# Side-chain swaps in a nanobody against AlgF

The target is the alginate biosynthesis protein AlgF from Burkholderiales: MKHLALMAITAAGCAAAQAAGTALYDTGPAQDAAFVRFVNATPQRLDVVSGKARLALPADKPVSEYLPVKPGTTIAGSFEGGGKVGKVSVQTAPSAFATVLALPGADGKSIATSVVSESPDDFNALKSSIAFYNFDAACKGAGLETAARAVALFKGVADRTVQRRMVNPLSLAVQATCEGKPRGAPVDLGALKAGERYSLLLVPAGARPSRLIFTVDSIAR

The starting nanobody, numbered sequentially like the target: EVQLQASGGGFVQPGGSLRLSCAASGSLADFNYMGWFRQAPGKEREFVSAIMPRSAALSYYADSVKGRFTISRDNSKNTVYLQMNSLRAEDTATYYCAPTSFSRGGSTPDYWGQGTQVTVSS

Folding the sequences together gives this model.
């Protein structure tokens, strides 16, 4: 029998949770998750395919929610679209947040895949959190600054890395920089909210200047 | 709307311990993060701790409480806990629980509800 002598915790759980009749035993160790999201940085619709599961990523909604996954395993699948395929293979650490991004392949016949992971170790629910991801190898000294006064938020973000910082909740527009010079159009983030996480992903755009993809981070049910 | 009720405050001597509870009227799994906050009279509200109910290893603490406070949850009881050890006079405050978002299942309301008073005094 599970332990019966423990804290007087009110139990109202249904059968889908833990057995409710054992009054006051630990519910067991917390089951950690890892998190994976997908980003379509191509001009066309892609699907992410893994076994029988399929997730649509149209060009106008290019960022998925983070999907909780079992940590320590390799997540395998593919990006598919426009008759092209890009293989996905990502291994996740416990509590890590992985971003898997699709770009046009250099050969014009495939989809290139890149992965950047973070394990955030800081959180303040009274602040907003901004991450800047560099997926553009051609952007030397990649950075992010405010559009209004050119105040640097991030500097020197290496290719295929991410940096994160907390800011006060405020209205904000930003622009990317390469070699200290603005690159691409400013992006209006709107009013940042306390307890939210935001991502800005710098991606190449072929012959056009690099662009920022903006999203409010979310986790799927 | 899920309702949150903080309880378990009281008087304690410096060095003592208390355990706060935050009971939800619905499933904790509907929130990405749940947090504890505190406010002393005449001071700004302060973040204390947060936990992800679906992954308890994702828990966070303000520097002022690290090593002394532990956040936890029991999803079967829809309750988040704050174990407060080695209490100090500066921990005296009203403590509140609230969802802390990360863009699903929570909001930061204009109104935090009735908190629970913690008083640390010799």
């Amino acid at each position: 029998m599970k332990h019966l002598a423990l804290m007087a915790i009110t139990a109202a759980g249904c059968a889908a949770a833990q057995a409710a009749g054992t009054a006051l035993y630990d519910t067991g160790p917390a089951q950690d998750a890892a998190f994976v999201r997908f980003v379509n940085a191509t001009p066309q619709r892609l699907d992410v395919v893994s076994g029988k599961a399929r997730l649509a990523l149209p060009a106008d909604k290019p960022v998925s929610e983070y999907l909780p996954v079992k940590p320590g395993t390799t997540i395998a699948g593919s990006f598919e679209g426009g008759g092209k395929v890009g293989k996905v293979s990502v291994q996740t650490a416990p509590s890590a947040f992985a971003t898997v991004l699709a770009l046009p392949g250099a050969d014009g016949k495939s989809i290139a895949t890149s992965v950047v992971s973070e394990s955030p170790d800081d959180f303040n629910a009274l602040k907003s959190s901004i991450a800047f991801y560099n997926f553009d190898a051609a952007c030397k000294g990649a950075g992010l600054e405010t559009a209004a006064r050119a105040v640097a938020l991030f500097k020197g973000v290496a290719d295929r890395t991410v940096q994160r910082r907390m800011v006060n909740p405020l209205s904000l527009a930003v622009q990317a920089t390469c070699e200290g010079k603005p690159r691409g159009a400013p992006v209006d983030l709107g009013a940042l909210k306390a307890g939210e996480r935001y991502s800005l992903l710098l991606v190449p755009a072929g012959a056009r200047p690099s662009r920022l993809i903006f999203t409010v981070d979310s986790i799927a049910r | 709307e899920v309702q949150l009720q903080a309880s378990g405050g009281g008087f304690v001597q410096p060095g003592g311990s208390l355990r706060l509870s935050c009971a939800a009227s619905g499933s904790l799994a509907d929130f990405n993060y749940m947090g504890w906050f505190r406010q002393a009279p005449g001071k700004e509200r302060e973040f204390v701790s947060a936990i992800m109910p679906r992954s308890a290893a994702l828990s966070y603490y303000a520097d002022s409480v690290k090593g002394r406070f532990t956040i936890s949850r029991d999803n079967s009881k829809n309750t988040v806990y704050l174990q407060m050890n080695s209490l100090r006079a500066e921990d005296t405050a009203t403590y509140y629980c609230a969802p802390t978002s990360f863009s699903r299942g929570g909001s930061t309301p204009d109104y935090w509800g009735q908190g629970t008073q913690v008083t640390v005094s010799s």

Every structure and binding effect here is predicted by computation, and none is measured.

## Ser55→Tyr

Does Ser55→Tyr weaken the interaction between the nanobody and the target? No, the predicted interaction tightens. In CDR2, the serine rests against target Asp32, whereas tyrosine reaches Ala33, Phe35 and Pro68 as the nanobody repositions. A broad aromatic ring plausibly covers this nonpolar patch as a small polar group cannot. This variant becomes the running best.

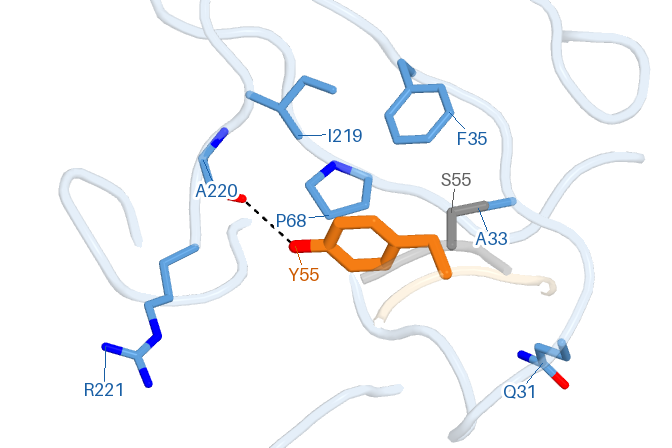
Ser55→Tyr beside target Ala33, Phe35 and Pro68, with the old side chain gray, the new one orange and target residues blue. Only one of the repeated predictions is pictured each time, with dashes for its possible hydrogen bonds; only those that persist from model to model count as bonds in the text.

## Asn32→Ser and Leu58→Tyr

Is pairing Asn32→Ser with Leu58→Tyr a gain or a loss for binding? Seemingly a loss, by prediction. CDR1 position 32 gives up a faint contact with target Ile219. In CDR2, Tyr58 keeps leucine's contacts with target Phe35 and Ser95 and adds hydrogen bonds to the Ala33 and Ser95 backbones. The added bonds leave the loss unexplained, and neither swap can be singled out.

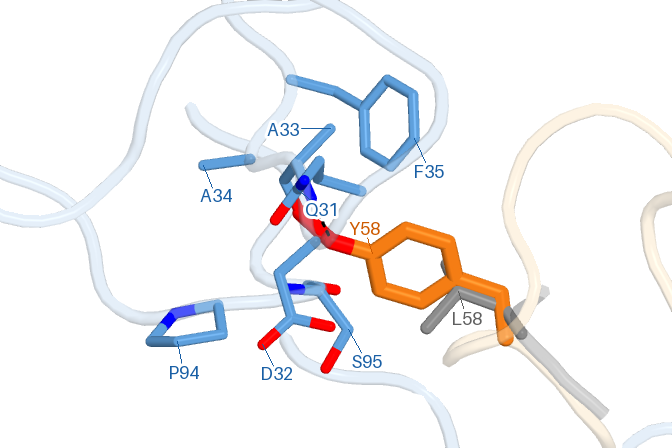
Leu58→Tyr beside target Ala33, Phe35 and Ser95.

## Ala29→Ser

Which tag fits Ala29→Ser: better, worse or tie? A predicted tie. Neither residue at this CDR1 position makes lasting contact with AlgF, so the added hydroxyl presumably has nothing to work with. Ala29 stays.

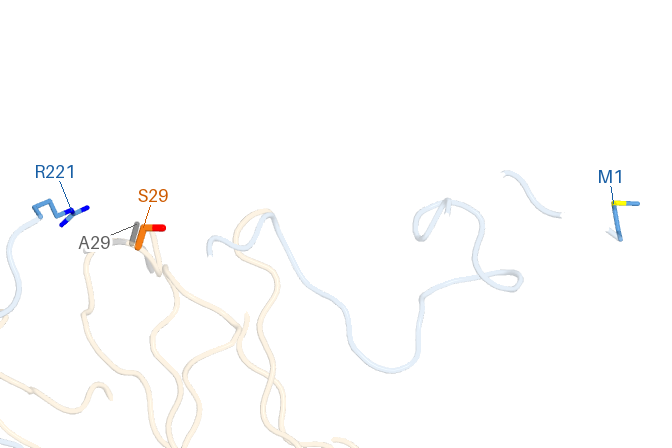
Ala29→Ser with target Met1 and Arg221.

## Tyr55→Ile and Ala56→Ile

Do Tyr55→Ile and Ala56→Ile weaken the interaction? Yes, the modelled interaction weakens. Ile55 keeps target Pro68 but lets go of Ala33 and Phe35. Next door, Ile56 only grazes target Ala30 and Gln31, losing alanine's backbone hydrogen bond with Gln31. Either swap could be responsible, but greasy side chains alone do not seem enough for this stretch of CDR2.

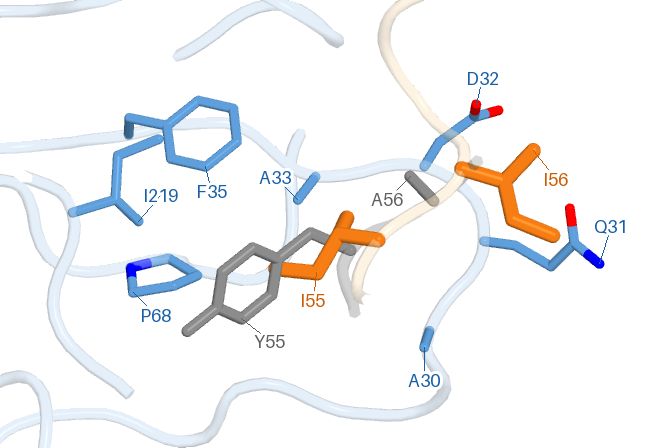
Tyr55→Ile and Ala56→Ile near target Gln31, Ala33, Phe35 and Pro68.

## Thr100→Ile

Would you call Thr100→Ile a gain or a loss? Seemingly neither; the prediction is a wash. In CDR3, threonine touches target Ala125, and the similarly branched isoleucine adds Phe123 and Gly195. Other CDR3 contacts fall away, including a backbone hydrogen bond with target Ala194, perhaps cancelling the benefit. The running best keeps threonine.

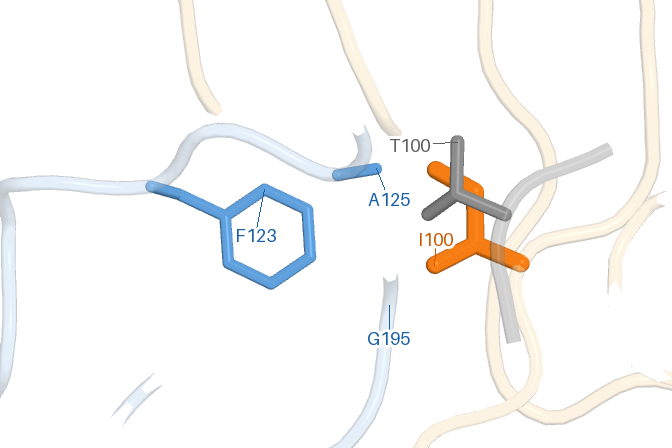
Thr100→Ile among target Phe123, Ala125 and Gly195.

## Ser101→Asp and Ser103→Asp

Better, worse or tie for Ser101→Asp with Ser103→Asp? Worse, as computed. Both CDR3 serines hydrogen-bond to target Glu196, the second through its backbone. Asp101 loses contact, while Asp103 forms a salt bridge with target Arg221 instead. The nanobody moves, and its Phe102 leaves target Tyr66, Phe97 and Arg197. Two negative charges beside a glutamate may well push the loop away.

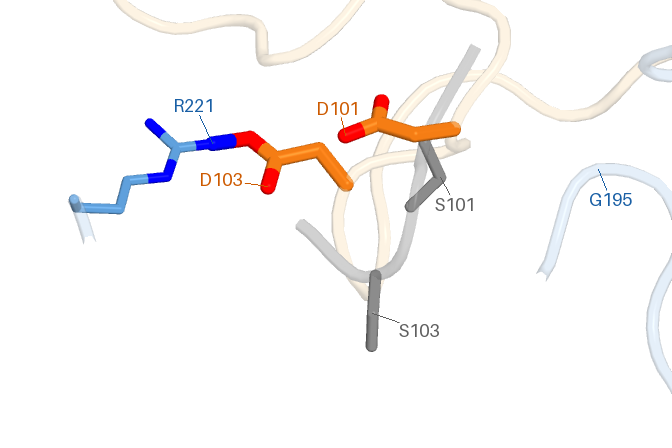
Ser101→Asp and Ser103→Asp with target Gly195 and Arg221, the old binder overlaid on the new pose.

## Tyr33→Met and Ala56→Asn

Do Tyr33→Met and Ala56→Asn weaken the interaction? No, it is predicted to tighten. In CDR1, flexible methionine touches target Phe123, as tyrosine did. Asn56 keeps the backbone bond with target Gln31, touches Ala30 and adds a hydrogen bond to Asp32. The nanobody settles differently, with its Arg54 and framework Arg73 gaining backbone bonds to target Gln31 and Asp26, respectively. This variant alone cannot divide the credit, and both swaps enter the running best.

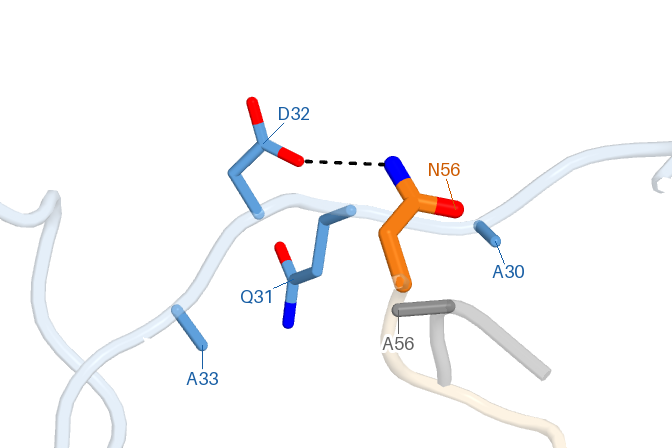
Ala56→Asn beside target Ala30, Gln31 and Asp32.

## Ser101→Gly and Ser107→His

Is Ser101→Gly with Ser107→His a gain or a loss, in your view? Apparently a wash in the model. Gly101 gives up the hydrogen bond to target Glu196, while His107, further along CDR3, trades a glancing contact with target Ala194 for a firmer one with Lys193. Either the serine's bond matters little or the swaps offset each other. Neither is kept.

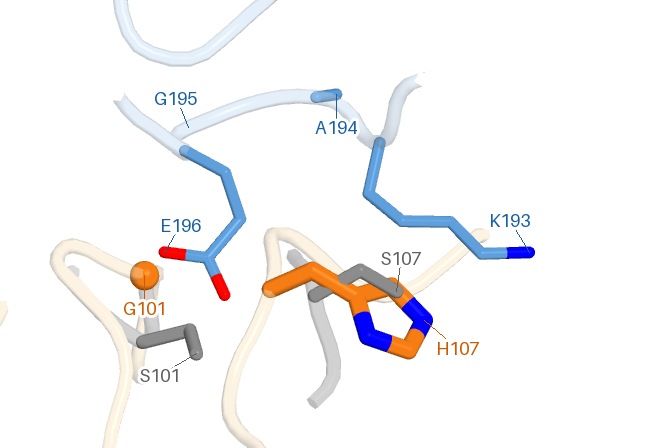
Ser101→Gly and Ser107→His along target Lys193 to Glu196.

## Phe102→Tyr and Ser103→Asn

How would you tag Phe102→Tyr with Ser103→Asn: better, worse or tie? The prediction is worse. Tyr102 still meets target Phe97, Arg197 and Ile219, but loses Asp217 and the backbone bonds with Gly195 and Glu196. Asn103 keeps target Ser218 but loses hydrogen bonds to Glu196 and Asp217. One or both larger side chains probably disturb the close fit of the CDR3 backbone.

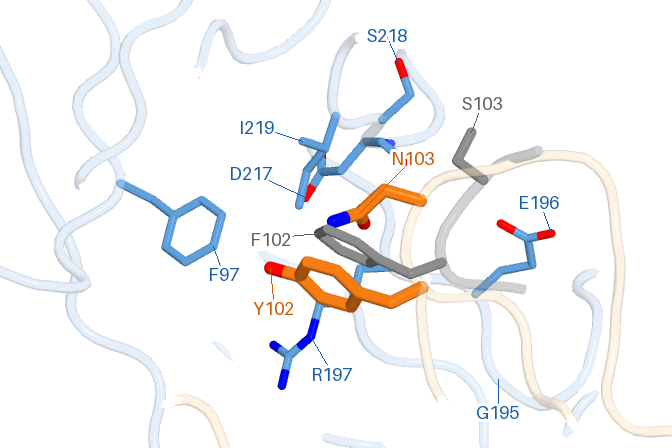
Phe102→Tyr and Ser103→Asn near target Phe97, Glu196, Arg197 and Ile219.

## Arg104→Thr

Does Arg104→Thr weaken the interaction? No, the predicted interaction is essentially unaffected. This CDR3 arginine lies near target Arg221, a potentially repulsive pairing, and threonine makes no lasting contact. Any repulsion is probably mild, since exposed arginines can bend away into water. Arg104 remains.

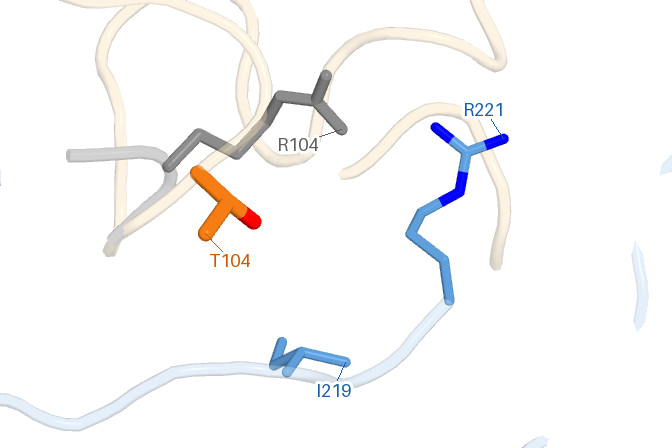
Arg104→Thr near target Ile219 and Arg221.

## Tyr55→Gly and Thr100→Ile

Do Tyr55→Gly and Thr100→Ile amount to a gain or a loss? A large predicted loss. Glycine abandons tyrosine's contacts with target Gln31, Ala33, Phe35 and Pro68, and Ile100 touches target Phe123 instead of Ala125. The nanobody shifts, breaking the CDR2 backbone bonds with Gln31. Because Thr100→Ile alone tied on an earlier running best, the missing ring is the likelier cause.

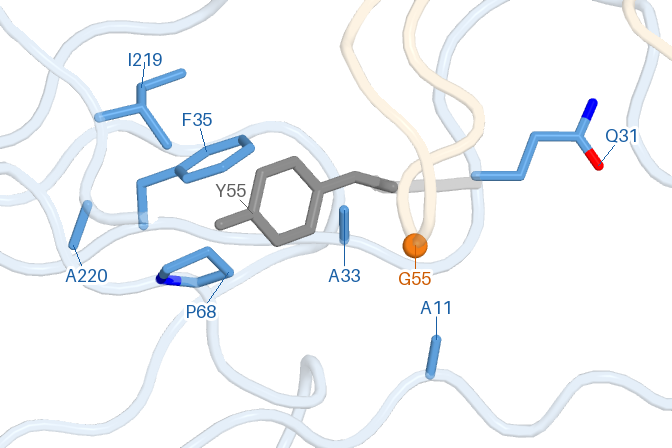
Tyr55→Gly beside target Gln31, Ala33, Phe35 and Pro68.

## Asp30→Arg and Tyr55→Ser

Is Asp30→Arg with Tyr55→Ser better, worse or a tie? Worse, the model says. CDR1 position 30 goes from brushing target Arg221 to bonding with it through the backbone, though the two now share a charge. Ser55 hydrogen-bonds to target Ser95 but leaves the nonpolar patch, and the nanobody moves. Arg30 may contribute, but the result fits tyrosine's earlier advantage over serine.

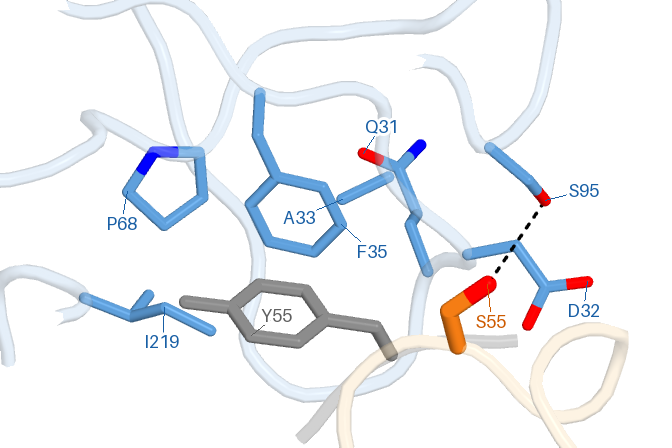
Tyr55→Ser with target Ala33, Phe35, Pro68 and Ser95.

## Gly106→Asp

Does Gly106→Asp weaken the interaction? No, the computed interaction hardly changes. Both residues at this CDR3 position only skim target Glu196, so the new charge can presumably stay in water, away from the glutamate. The running best retains glycine.

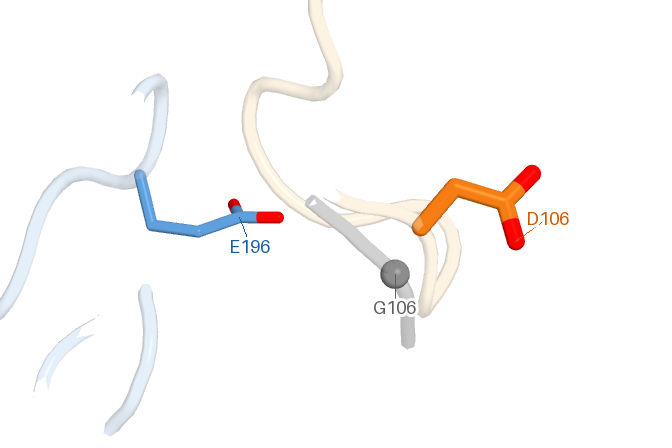
Gly106→Asp near target Glu196.

## Thr100→Tyr

Would you judge Thr100→Tyr a gain or a loss? A large loss, by prediction. Tyrosine keeps target Ala125 and adds a hydrogen bond to the Phe123 backbone. However, the nanobody is displaced: framework Phe47 loses target Ala125 and Leu126, and Ala50 in CDR2 loses Phe123. A site that accepts threonine or isoleucine seems too tight for this ring.

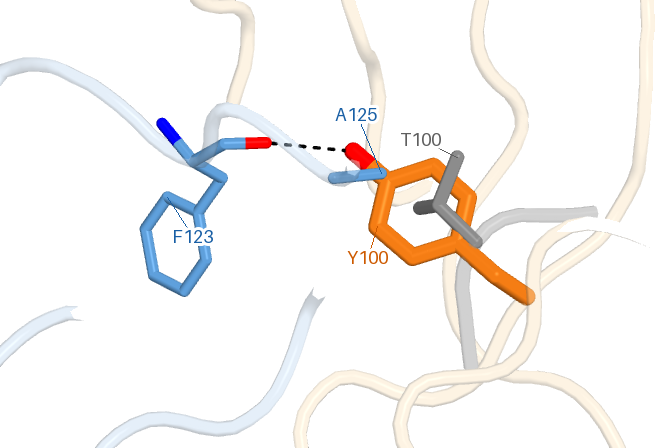
Thr100→Tyr beside target Phe123 and Ala125, the old binder overlaid on the new pose.

## Asn56→Ala

Which tag suits Asn56→Ala: better, worse or tie? A tie, as modelled. Alanine loses the hydrogen bonds with target Gln31 and Asp32, and the nanobody's Arg54 and Arg73 shed contacts as it shifts. These interactions therefore look dispensable. Since Met33 is still present, it probably supplied much of the earlier paired gain, although its contacts do not show why. Asn56 stays in the running best.

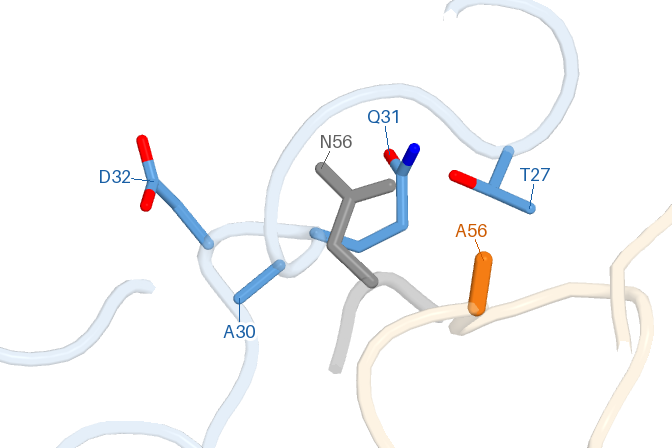
Asn56→Ala beside target Ala30, Gln31 and Asp32.

## Asn32→Ser and Thr100→Tyr

Do Asn32→Ser and Thr100→Tyr weaken the interaction? Yes, the predicted interaction weakens greatly. Ser32 drops the light touch on target Ile219. Tyr100 again bonds to the target's Phe123 backbone, while the nanobody's Phe47 and Ala50 lose the same contacts as before. Thr100→Tyr alone produces a large loss, so it probably dominates here.

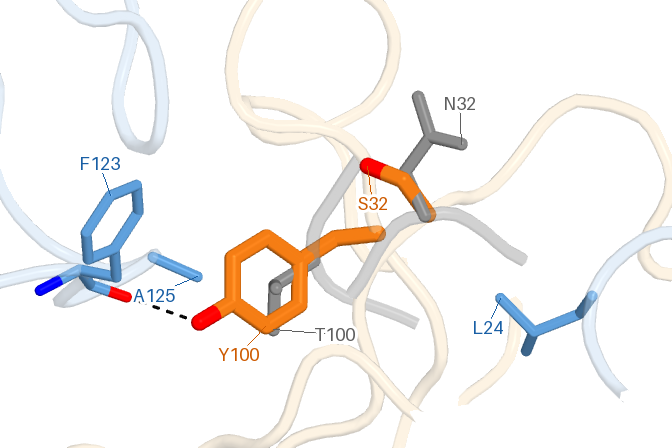
Asn32→Ser and Thr100→Tyr with target Leu24, Phe123 and Ala125, the old binder overlaid on the new pose.

## What AlgF wants from a binder

The best design overall carries Tyr33→Met, Ser55→Tyr and Ala56→Asn, and is predicted to bind far better than the start, with a confidently modelled interface.

Its sequence is: EVQLQASGGGFVQPGGSLRLSCAASGSLADFNMMGWFRQAPGKEREFVSAIMPRYNALSYYADSVKGRFTISRDNSKNTVYLQMNSLRAEDTATYYCAPTSFSRGGSTPDYWGQGTQVTVSS

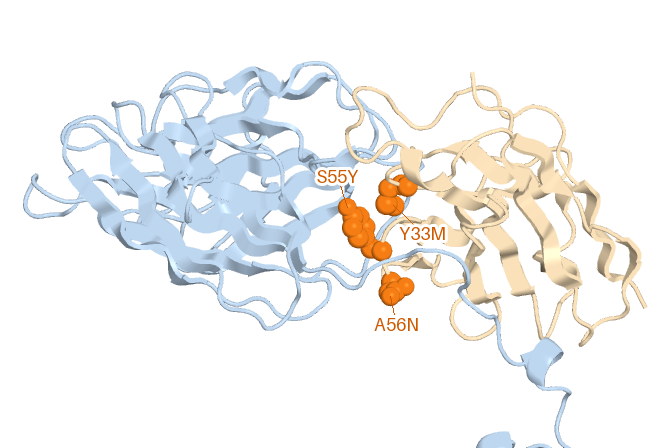
The final complex, with the target pale blue, the binder pale orange and side chains that differ from the start as orange spheres.

The predictions favor a broad aromatic side chain at nanobody position 55, covering target Ala33, Phe35 and Pro68. Tyrosine is the only aromatic tried there, and variants replacing it with isoleucine, serine or glycine all fare worse.

Around target Phe123 to Leu126, they favor a close, largely nonpolar fit from the nanobody's Phe37, Phe47, Ala50 and probably Met33, with compact threonine or isoleucine at position 100. In CDR3, they favor keeping Phe102 against target Phe97, Arg197 and Ile219, and a small, neutral Ser103 bonding to Glu196 and Asp217, although these two were changed only in paired swaps.

Nanobody positions 29, 104 and 106 tolerate the swaps tried, and 56 accepts alanine or asparagine. The predictions argue against tyrosine at 100, paired aspartates at 101 and 103, and chasing a new hydrogen bond or salt bridge at the expense of the existing fit.